The starting design was a 119-residue nanobody (VHH) modelled against the ribosomal processing cysteine protease Prp from Lachnospiraceae. Residues are numbered sequentially along each chain, not by an antibody scheme.

Target sequence: MIKITIKRDSNDYKEFQICGHAEYDDYGSDIVCASISILAISTVNALDAFTDADFVLEQDPERGLIHLTFNSSMDHDTKLLMDAMVLGIQATAEEYGTDYIQVIFEEV

Starting design: QVQLVESGGGLVQAGGTLKLSCAASGSVEGMARAAWYRQAPGKQRELVASIHLSGRTNYADSVKGRFTISKDNAENTLYLRMNSLKPEDTAVYYCKAFLIVDNVREAYWGQGTQVTVSS

A model of the two together, with the target as the first chain:
């Protein structure tokens, strides 16, 4: 089970967390984990390349952890990049089903 | 402990040149987005120049064409070459960089280096 938690305050993303591993067979597990990881890390790199967003990124490959926390309010470009990431994550979750990927939105 | 350490500041005559350096010390895996800020007495800290992971650079209007930001990824060192210095460039200059330390990427600030431009 890959668990994805997205915390928001109104329209601002505050925290994004991926934790766990897909319980697919070896082939499917690799594809699901790779798809989610590429999407998240590519988005963080885009934040670094194209925006001035102030954030903390923590990774722990053994736990399947990617944890992103934003320290300030978001400008338009940061929101757009995060919205694009979330769109991709939701599409991936629909493709593989909620038994493998669970997406949770929380208001803070 | 991981630190950003600025150097290269000092006193220079108007029209002169300085090169600031900002080196990451300690066990650092990499340097991502980085920037130079400055703060003149009685003023708020302002962005001077930034360099993004893509290599894209941005400059404050007051320094365009005179200052050049660059980064050495192998040495985890940020630079600011300042040409045609003016008295209004007098300030404490701070570096800010996203450093990768123990799988954590977050912003660090240097302590600052004084630049004084005499008329």
């Amino acid at each position: 089970m890959i668990k994805i938690t997205i915390k928001r305050d109104s329209n601002d993303y505050k925290e994004f967390q991926i934790c766990g591993h897909a319980e697919y067979d070896d082939y499917g597990s690799d594809i699901v984990c790779a798809s989610i990881s590429i999407l998240a890390i590519s988005t963080v790199n885009a934040l670094d390349a194209f925006t001035d967003a102030d954030f903390v990124l923590e990774q722990d490959p053994e736990r399947g952890l990617i944890h992103l926390t934003f320290n300030s309010s978001m400008d338009h470009d940061t929101k757009l990049l995060m919205d694009a990431m979330v769109l991709g994550i939701q599409a991936t979750a629909e493709e593989y089903g909620t038994d493998y990927i669970q997406v949770i939105f929380e208001e803070v | 402990q991981v630190q950003l350490v600025e150097s290269g500041g000092g006193l220079v005559q108007a029209g002169g040149t300085l090169k600031l350096s900002c080196a990451a010390s300690g066990s650092v895996e990499g340097m991502a987005r980085a920037a130079w800020y400055r703060q003149a007495p009685g003023k708020q800290r302002e962005l001077v120049a930034s360099i993004h992971l893509s290599g894209r650079t941005n400059y404050a209007d007051s320094v365009k064409g005179r200052f050049t930001i660059s980064k050495d990824n192998a040495e985890n060192t940020l630079y600011l070459r300042m040409n045609s210095l003016k008295p209004e460039d007098t300030a404490v200059y701070y570096c800010k960089a996203f450093l990768i330390v123990d799988n954590v990427r977050e912003a660090y600030w240097g302590q600052g280096t004084q630049v004084t431009v005499s008329s």

The binder lay across the end of a target helix (N45 to F50), the following loop (T51 to D54) and a strand (F55 to Q59). Its CDR1 and CDR2 faced the helix and loop, while CDR3 ran alongside the strand. All structures and effects described here came from computation, not from experiment. Each candidate carried one substitution and was compared with the template, the best design up to that point.

In the model, S54N appeared to leave the binder better at binding the target. In CDR2, S54 had packed against target A49 and hydrogen-bonded to its backbone. Asparagine kept the packing but not the hydrogen bond, so the contacts did not explain the gain. S54N was carried into the template.

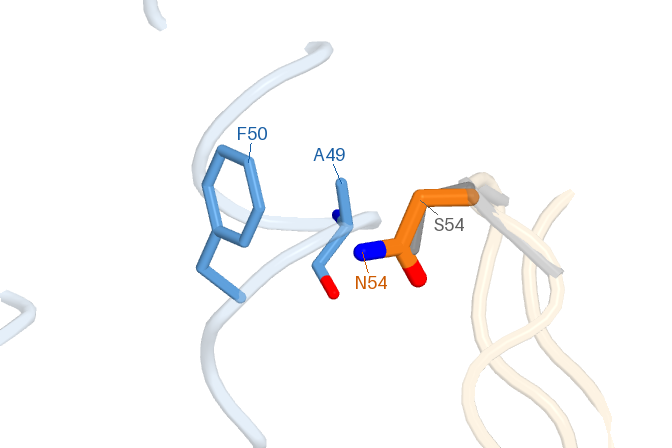
S54N beside target A49 and F50, with the old side chain in gray, the new one in orange and target residues in blue. Throughout, dashed lines are the polar contacts of just the one model drawn; the text counts only contacts that most of the models share.

The E106W mutant looked like a large step backward in predicted binding. E106, in CDR3, had rested against V56 on the target strand, but with tryptophan the complex could not be modelled reliably. The bulky indole may not have fitted beside the strand, or the lost charge may have mattered. E106 was kept.

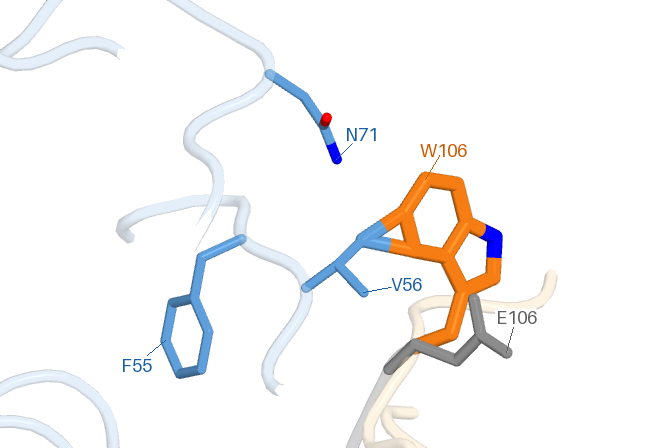
E106W with target F55, V56 and N71.

Variant R56N had a predicted affinity similar to the template's. The CDR2 arginine had donated a hydrogen bond to the backbone of target F50, at the end of the helix, whereas the shorter asparagine made no consistent contact. That bond seemed to contribute little in this setting, and the template was unchanged.

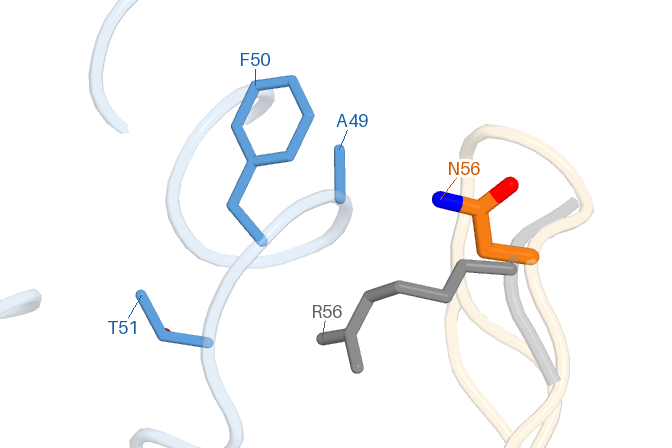
R56N with target A49, F50 and T51.

Introduced into the template, N103R produced no net change in computed binding. This CDR3 position formed a main-chain hydrogen bond with target Q59. Arginine preserved it, packed against Q59 and added a salt bridge to target D60. An ion pair at the edge of an interface may gain little over contact with water, and the substitution was not adopted.

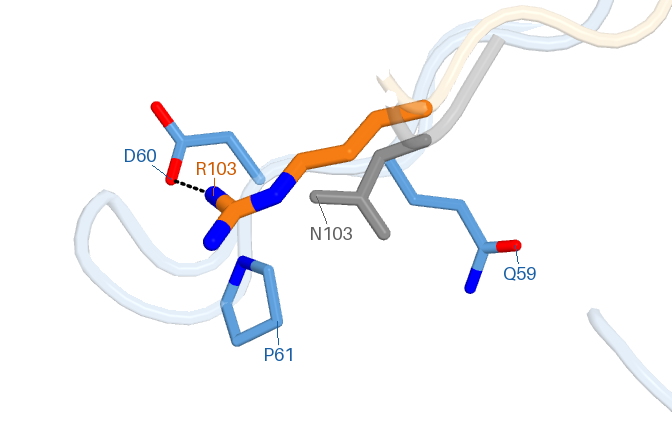
N103R with target Q59, D60 and P61.

When introduced into this binder, L53Q impaired predicted binding. L53, in CDR2, had lain against N45, D48 and A49 of the target helix and shared a main-chain hydrogen bond with D48. Glutamine retained only the packing on D48. A branched, nonpolar side chain probably covered this face of the helix better and helped hold the backbone in place, and L53 stayed.

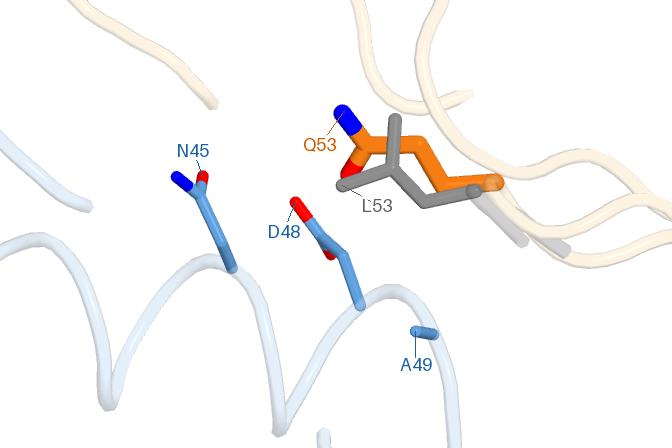
L53Q with target N45, D48 and A49.

In the model, A32P appeared to strengthen binding. A32, in CDR1, had only grazed target D48, whereas the proline ring packed against it. Elsewhere, a salt bridge appeared between binder K96 and target D54. Proline restricts the backbone, so it may have steadied CDR1 as well as filling space next to D48. A32P joined S54N in the template.

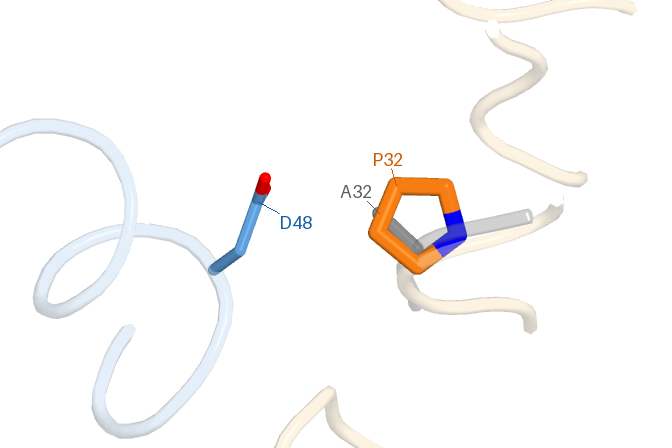
A32P with target D48.

The S50R mutant looked about even with the template in predicted binding. S50, in CDR2, had made only marginal contact with D52 in the target loop. Arginine packed against D52 and formed a salt bridge with it, while the bridge from binder K96 to target D54 disappeared. The new ion pair brought no net benefit, and S50 was retained.

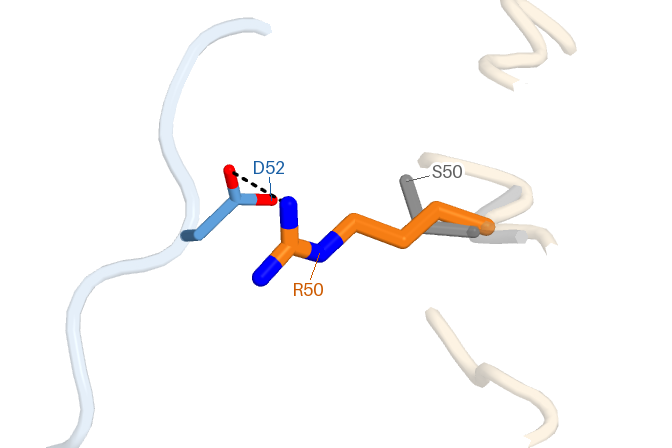
S50R with target D52.

Variant F98I was comparable to the template in predicted affinity. The CDR3 phenylalanine had packed against target F55, and the smaller isoleucine had no persistent contact. Binder R33 and R105 gained hydrogen bonds to the backbone of target D52 and F55, respectively. Lost were the packing of binder R56 on target F50, the K96 bridge to D54 and the R105 hydrogen bond to N45. The interface apparently rearranged to tolerate the missing ring, and the template stood.

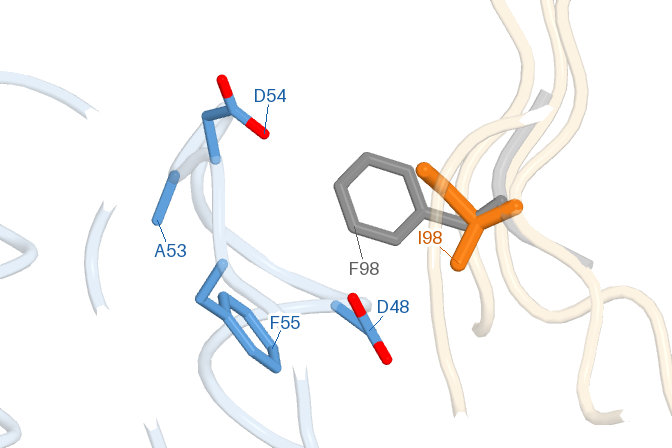
F98I with target D48, A53, D54 and F55.

Placed in the template, S50A produced no net change in modelled binding. Alanine gave up the serine's faint contact with target D52, and binder K96 again lost its bridge to target D54. Since arginine and alanine fared alike, position 50 seemed permissive. The K96 bridge also seemed dispensable, which made it an unlikely explanation for the gain from A32P. S50A was not kept.

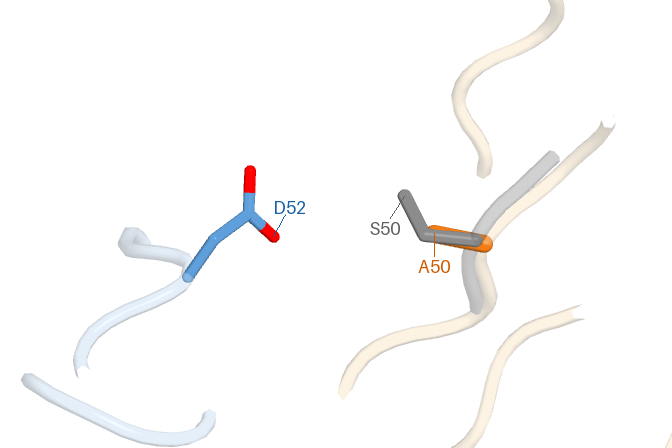
S50A with target D52.

When introduced into this binder, V104T had no appreciable effect on predicted binding. Valine and threonine at this CDR3 position both only brushed V56, L57 and E58 of the target strand. The two are nearly the same shape, and exchanging a methyl for a hydroxyl presumably mattered little with so slight a contact. V104 remained.

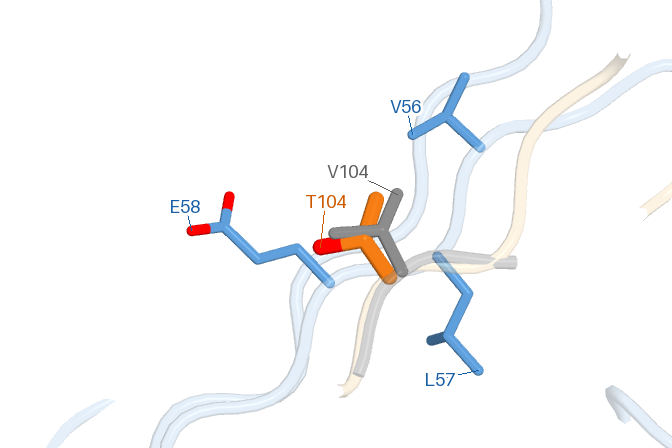
V104T with target V56, L57 and E58.

In the model, N58D appeared to leave the binder better at binding the target. N58, in CDR2, had made no lasting target contact, and aspartate brought a negative charge near target D52, which would ordinarily be unfavorable. However, binder R56 gained a salt bridge with D52, and binder R33 and R105 gained hydrogen bonds to the backbone of target D52 and F55, respectively. Binder F98 lost its packing on F55, and R105 its hydrogen bond to N45. The benefit was probably indirect, perhaps because D58 oriented the nearby R56 toward the acidic loop. N58D was added to the template.

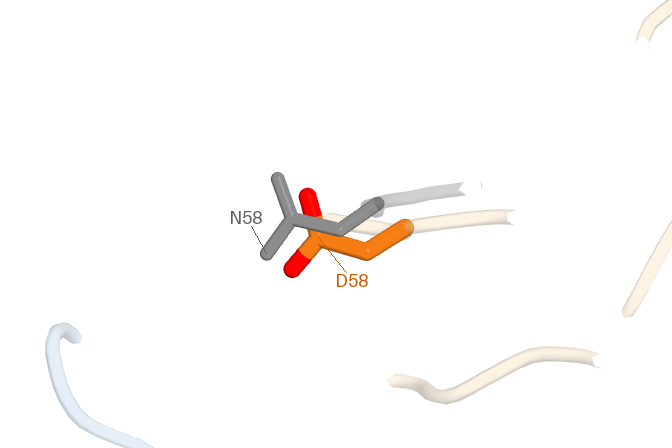
N58D, with no target residue close enough to be drawn.

The R105Y mutant looked like a major setback in predicted binding. R105, in CDR3, had linked the target helix and strand: it formed a salt bridge with D48, hydrogen-bonded to the F55 backbone, packed against F55 and L57, and paired its main chain with L57. With tyrosine, no dependable binding mode emerged. A rigid, neutral ring presumably could not replace a flexible chain ending in a positive charge, and R105 was kept.

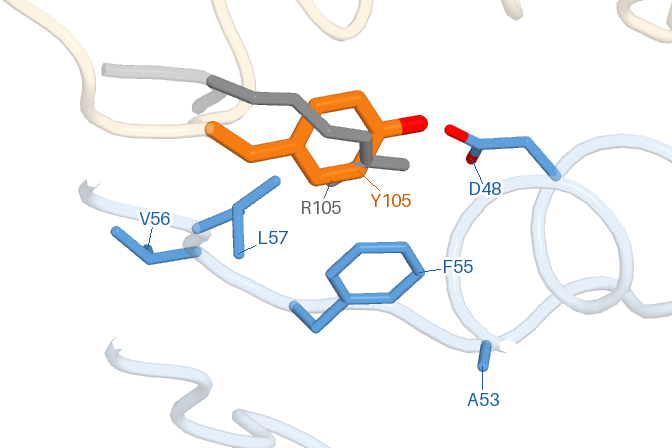
R105Y laid onto the template's pose, with target D48, A53, F55, V56 and L57.

Variant P32D had a far lower predicted affinity than the template. Where proline had packed against target D48, aspartate placed a like charge beside it. Binder R33 lost its packing and salt bridge with D48, and binder H52 lost its hydrogen bond to the target T51 backbone. New hydrogen bonds from binder H52 and L53 to D48 did not compensate. Repulsion probably disrupted the pairing of R33 with D48, which the neutral alanine and proline had both allowed. P32 was retained.

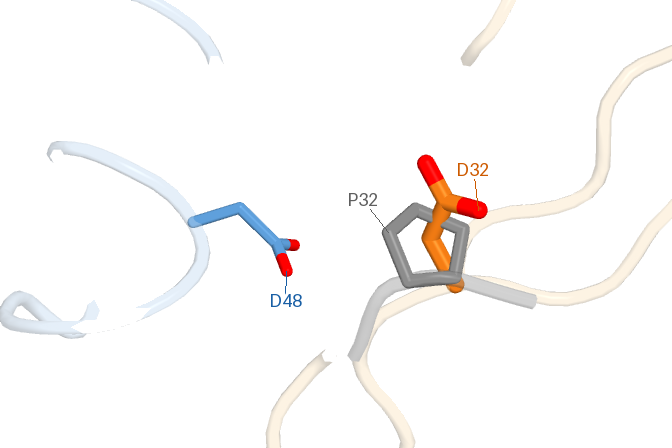
P32D with target D48.

Introduced into the template, R105V produced a large loss in computed binding. The candidate yielded no trustworthy pose in which to assess its contacts. Valine is short and uncharged, so it could neither supply the salt bridge to target D48 nor donate a side-chain hydrogen bond to the F55 backbone. It was rejected.

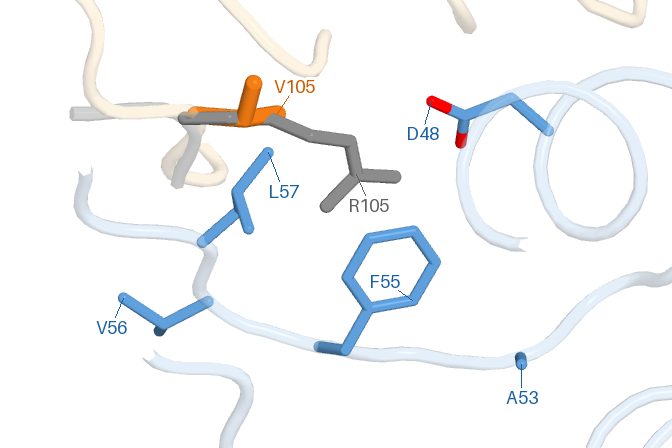
R105V laid onto the template's pose, with target D48, A53, F55, V56 and L57.

When introduced into this binder, R105I severely impaired predicted binding. Isoleucine kept the main-chain hydrogen bond and packing with target L57 but lost the contacts with D48 and F55. Binder R33 also lost its packing and backbone hydrogen bond at target D52, and binder R56 its salt bridge there. Holding the strand alone was apparently insufficient, and R105 seemed to help seat the other CDRs on the target loop. The arginine stayed.

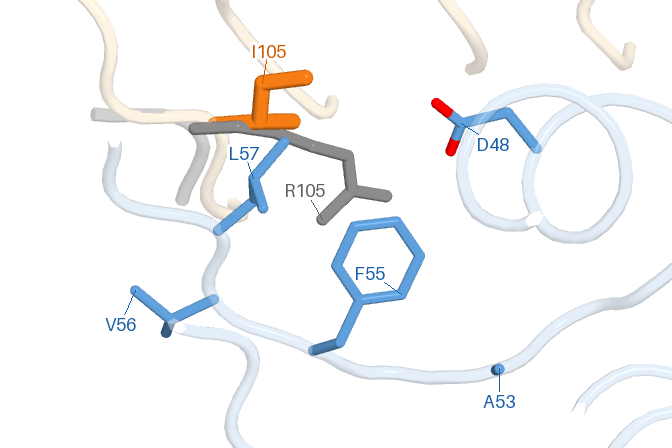
R105I with target D48, A53, F55, V56 and L57.

In the model, R105M appeared to leave the binder much worse at binding the target. Methionine resembles the long, flexible stem of arginine, yet the binder's placement became uncertain. Together with the tyrosine, valine and isoleucine results, this suggested that nonpolar packing could not replace the guanidinium group, which engaged target D48 and the F55 backbone. The template was unchanged.

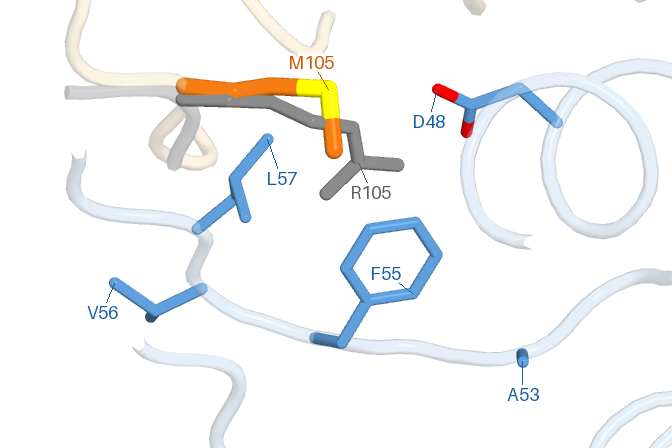
R105M laid onto the template's pose, with target D48, A53, F55, V56 and L57.

The N103Y mutant looked like neither a gain nor a loss in predicted binding. Tyrosine preserved the main-chain hydrogen bond and packing with target Q59 and extended the packing to P61. As with arginine, the added contact brought no benefit, suggesting that this position acted mainly through its backbone. N103 was retained.

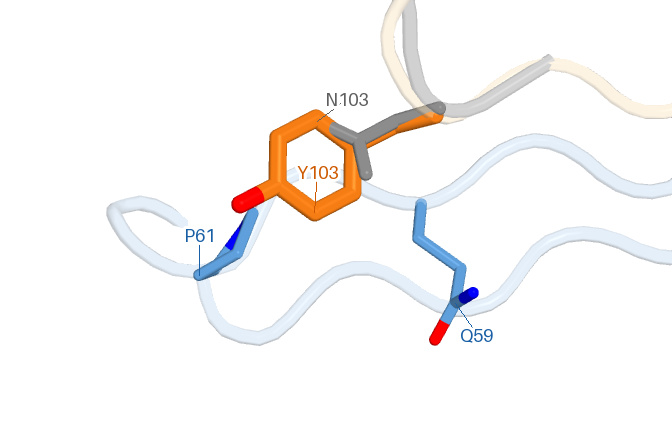
N103Y with target Q59 and P61.

Variant F98Y was predicted to bind about as well as the template. By this stage, binder F98 packed against target D54. Tyrosine kept that contact and added a hydrogen bond to D54, while binder K96 lost its salt bridge to the same residue. With isoleucine also tolerated earlier, position 98 seemed to make few demands, and F98Y was not adopted.

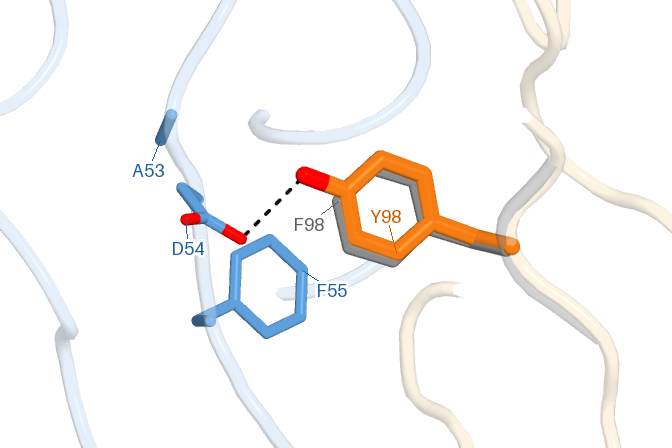
F98Y with target A53, D54 and F55.

The best design combined A32P, S54N and N58D. It had a confidently modelled interface and was predicted to bind far better than the starting design.

Final design: QVQLVESGGGLVQAGGTLKLSCAASGSVEGMPRAAWYRQAPGKQRELVASIHLNGRTDYADSVKGRFTISKDNAENTLYLRMNSLKPEDTAVYYCKAFLIVDNVREAYWGQGTQVTVSS

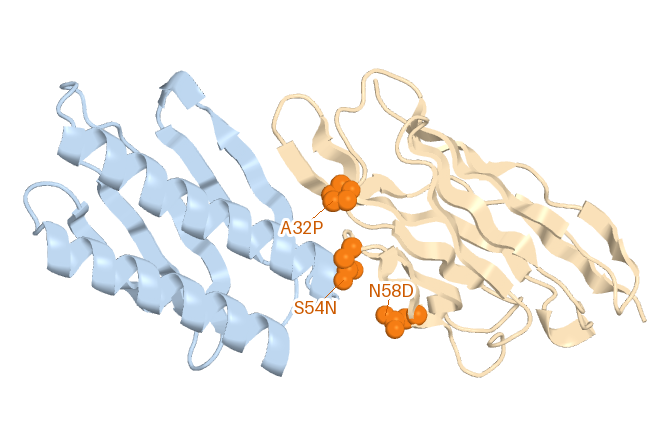
The final complex, with the target in pale blue, the binder in pale orange and the side chains that differ from the start as orange spheres.

Overall, the predictions favored a binder organized around target D48 and the adjoining loop and strand. On the binder, they favored arginine at 105 to connect D48 with F55 and L57, a compact neutral residue at 32 (best as proline) beside the R33 salt bridge to D48, and leucine at 53 against the helix. Asparagine at 54 and aspartate at 58 were also preferred, the former for unclear reasons and the latter probably through R56 and target D52. Binder R33 and H52 contacted the target loop but were never substituted. Positions 50, 98, 103 and 104 tolerated the changes tried, and extra side-chain contacts there brought no net gain. The predictions disfavored an uncharged residue at 105, tryptophan in place of E106, glutamine at 53 and a negative charge at 32, directly beside target D48.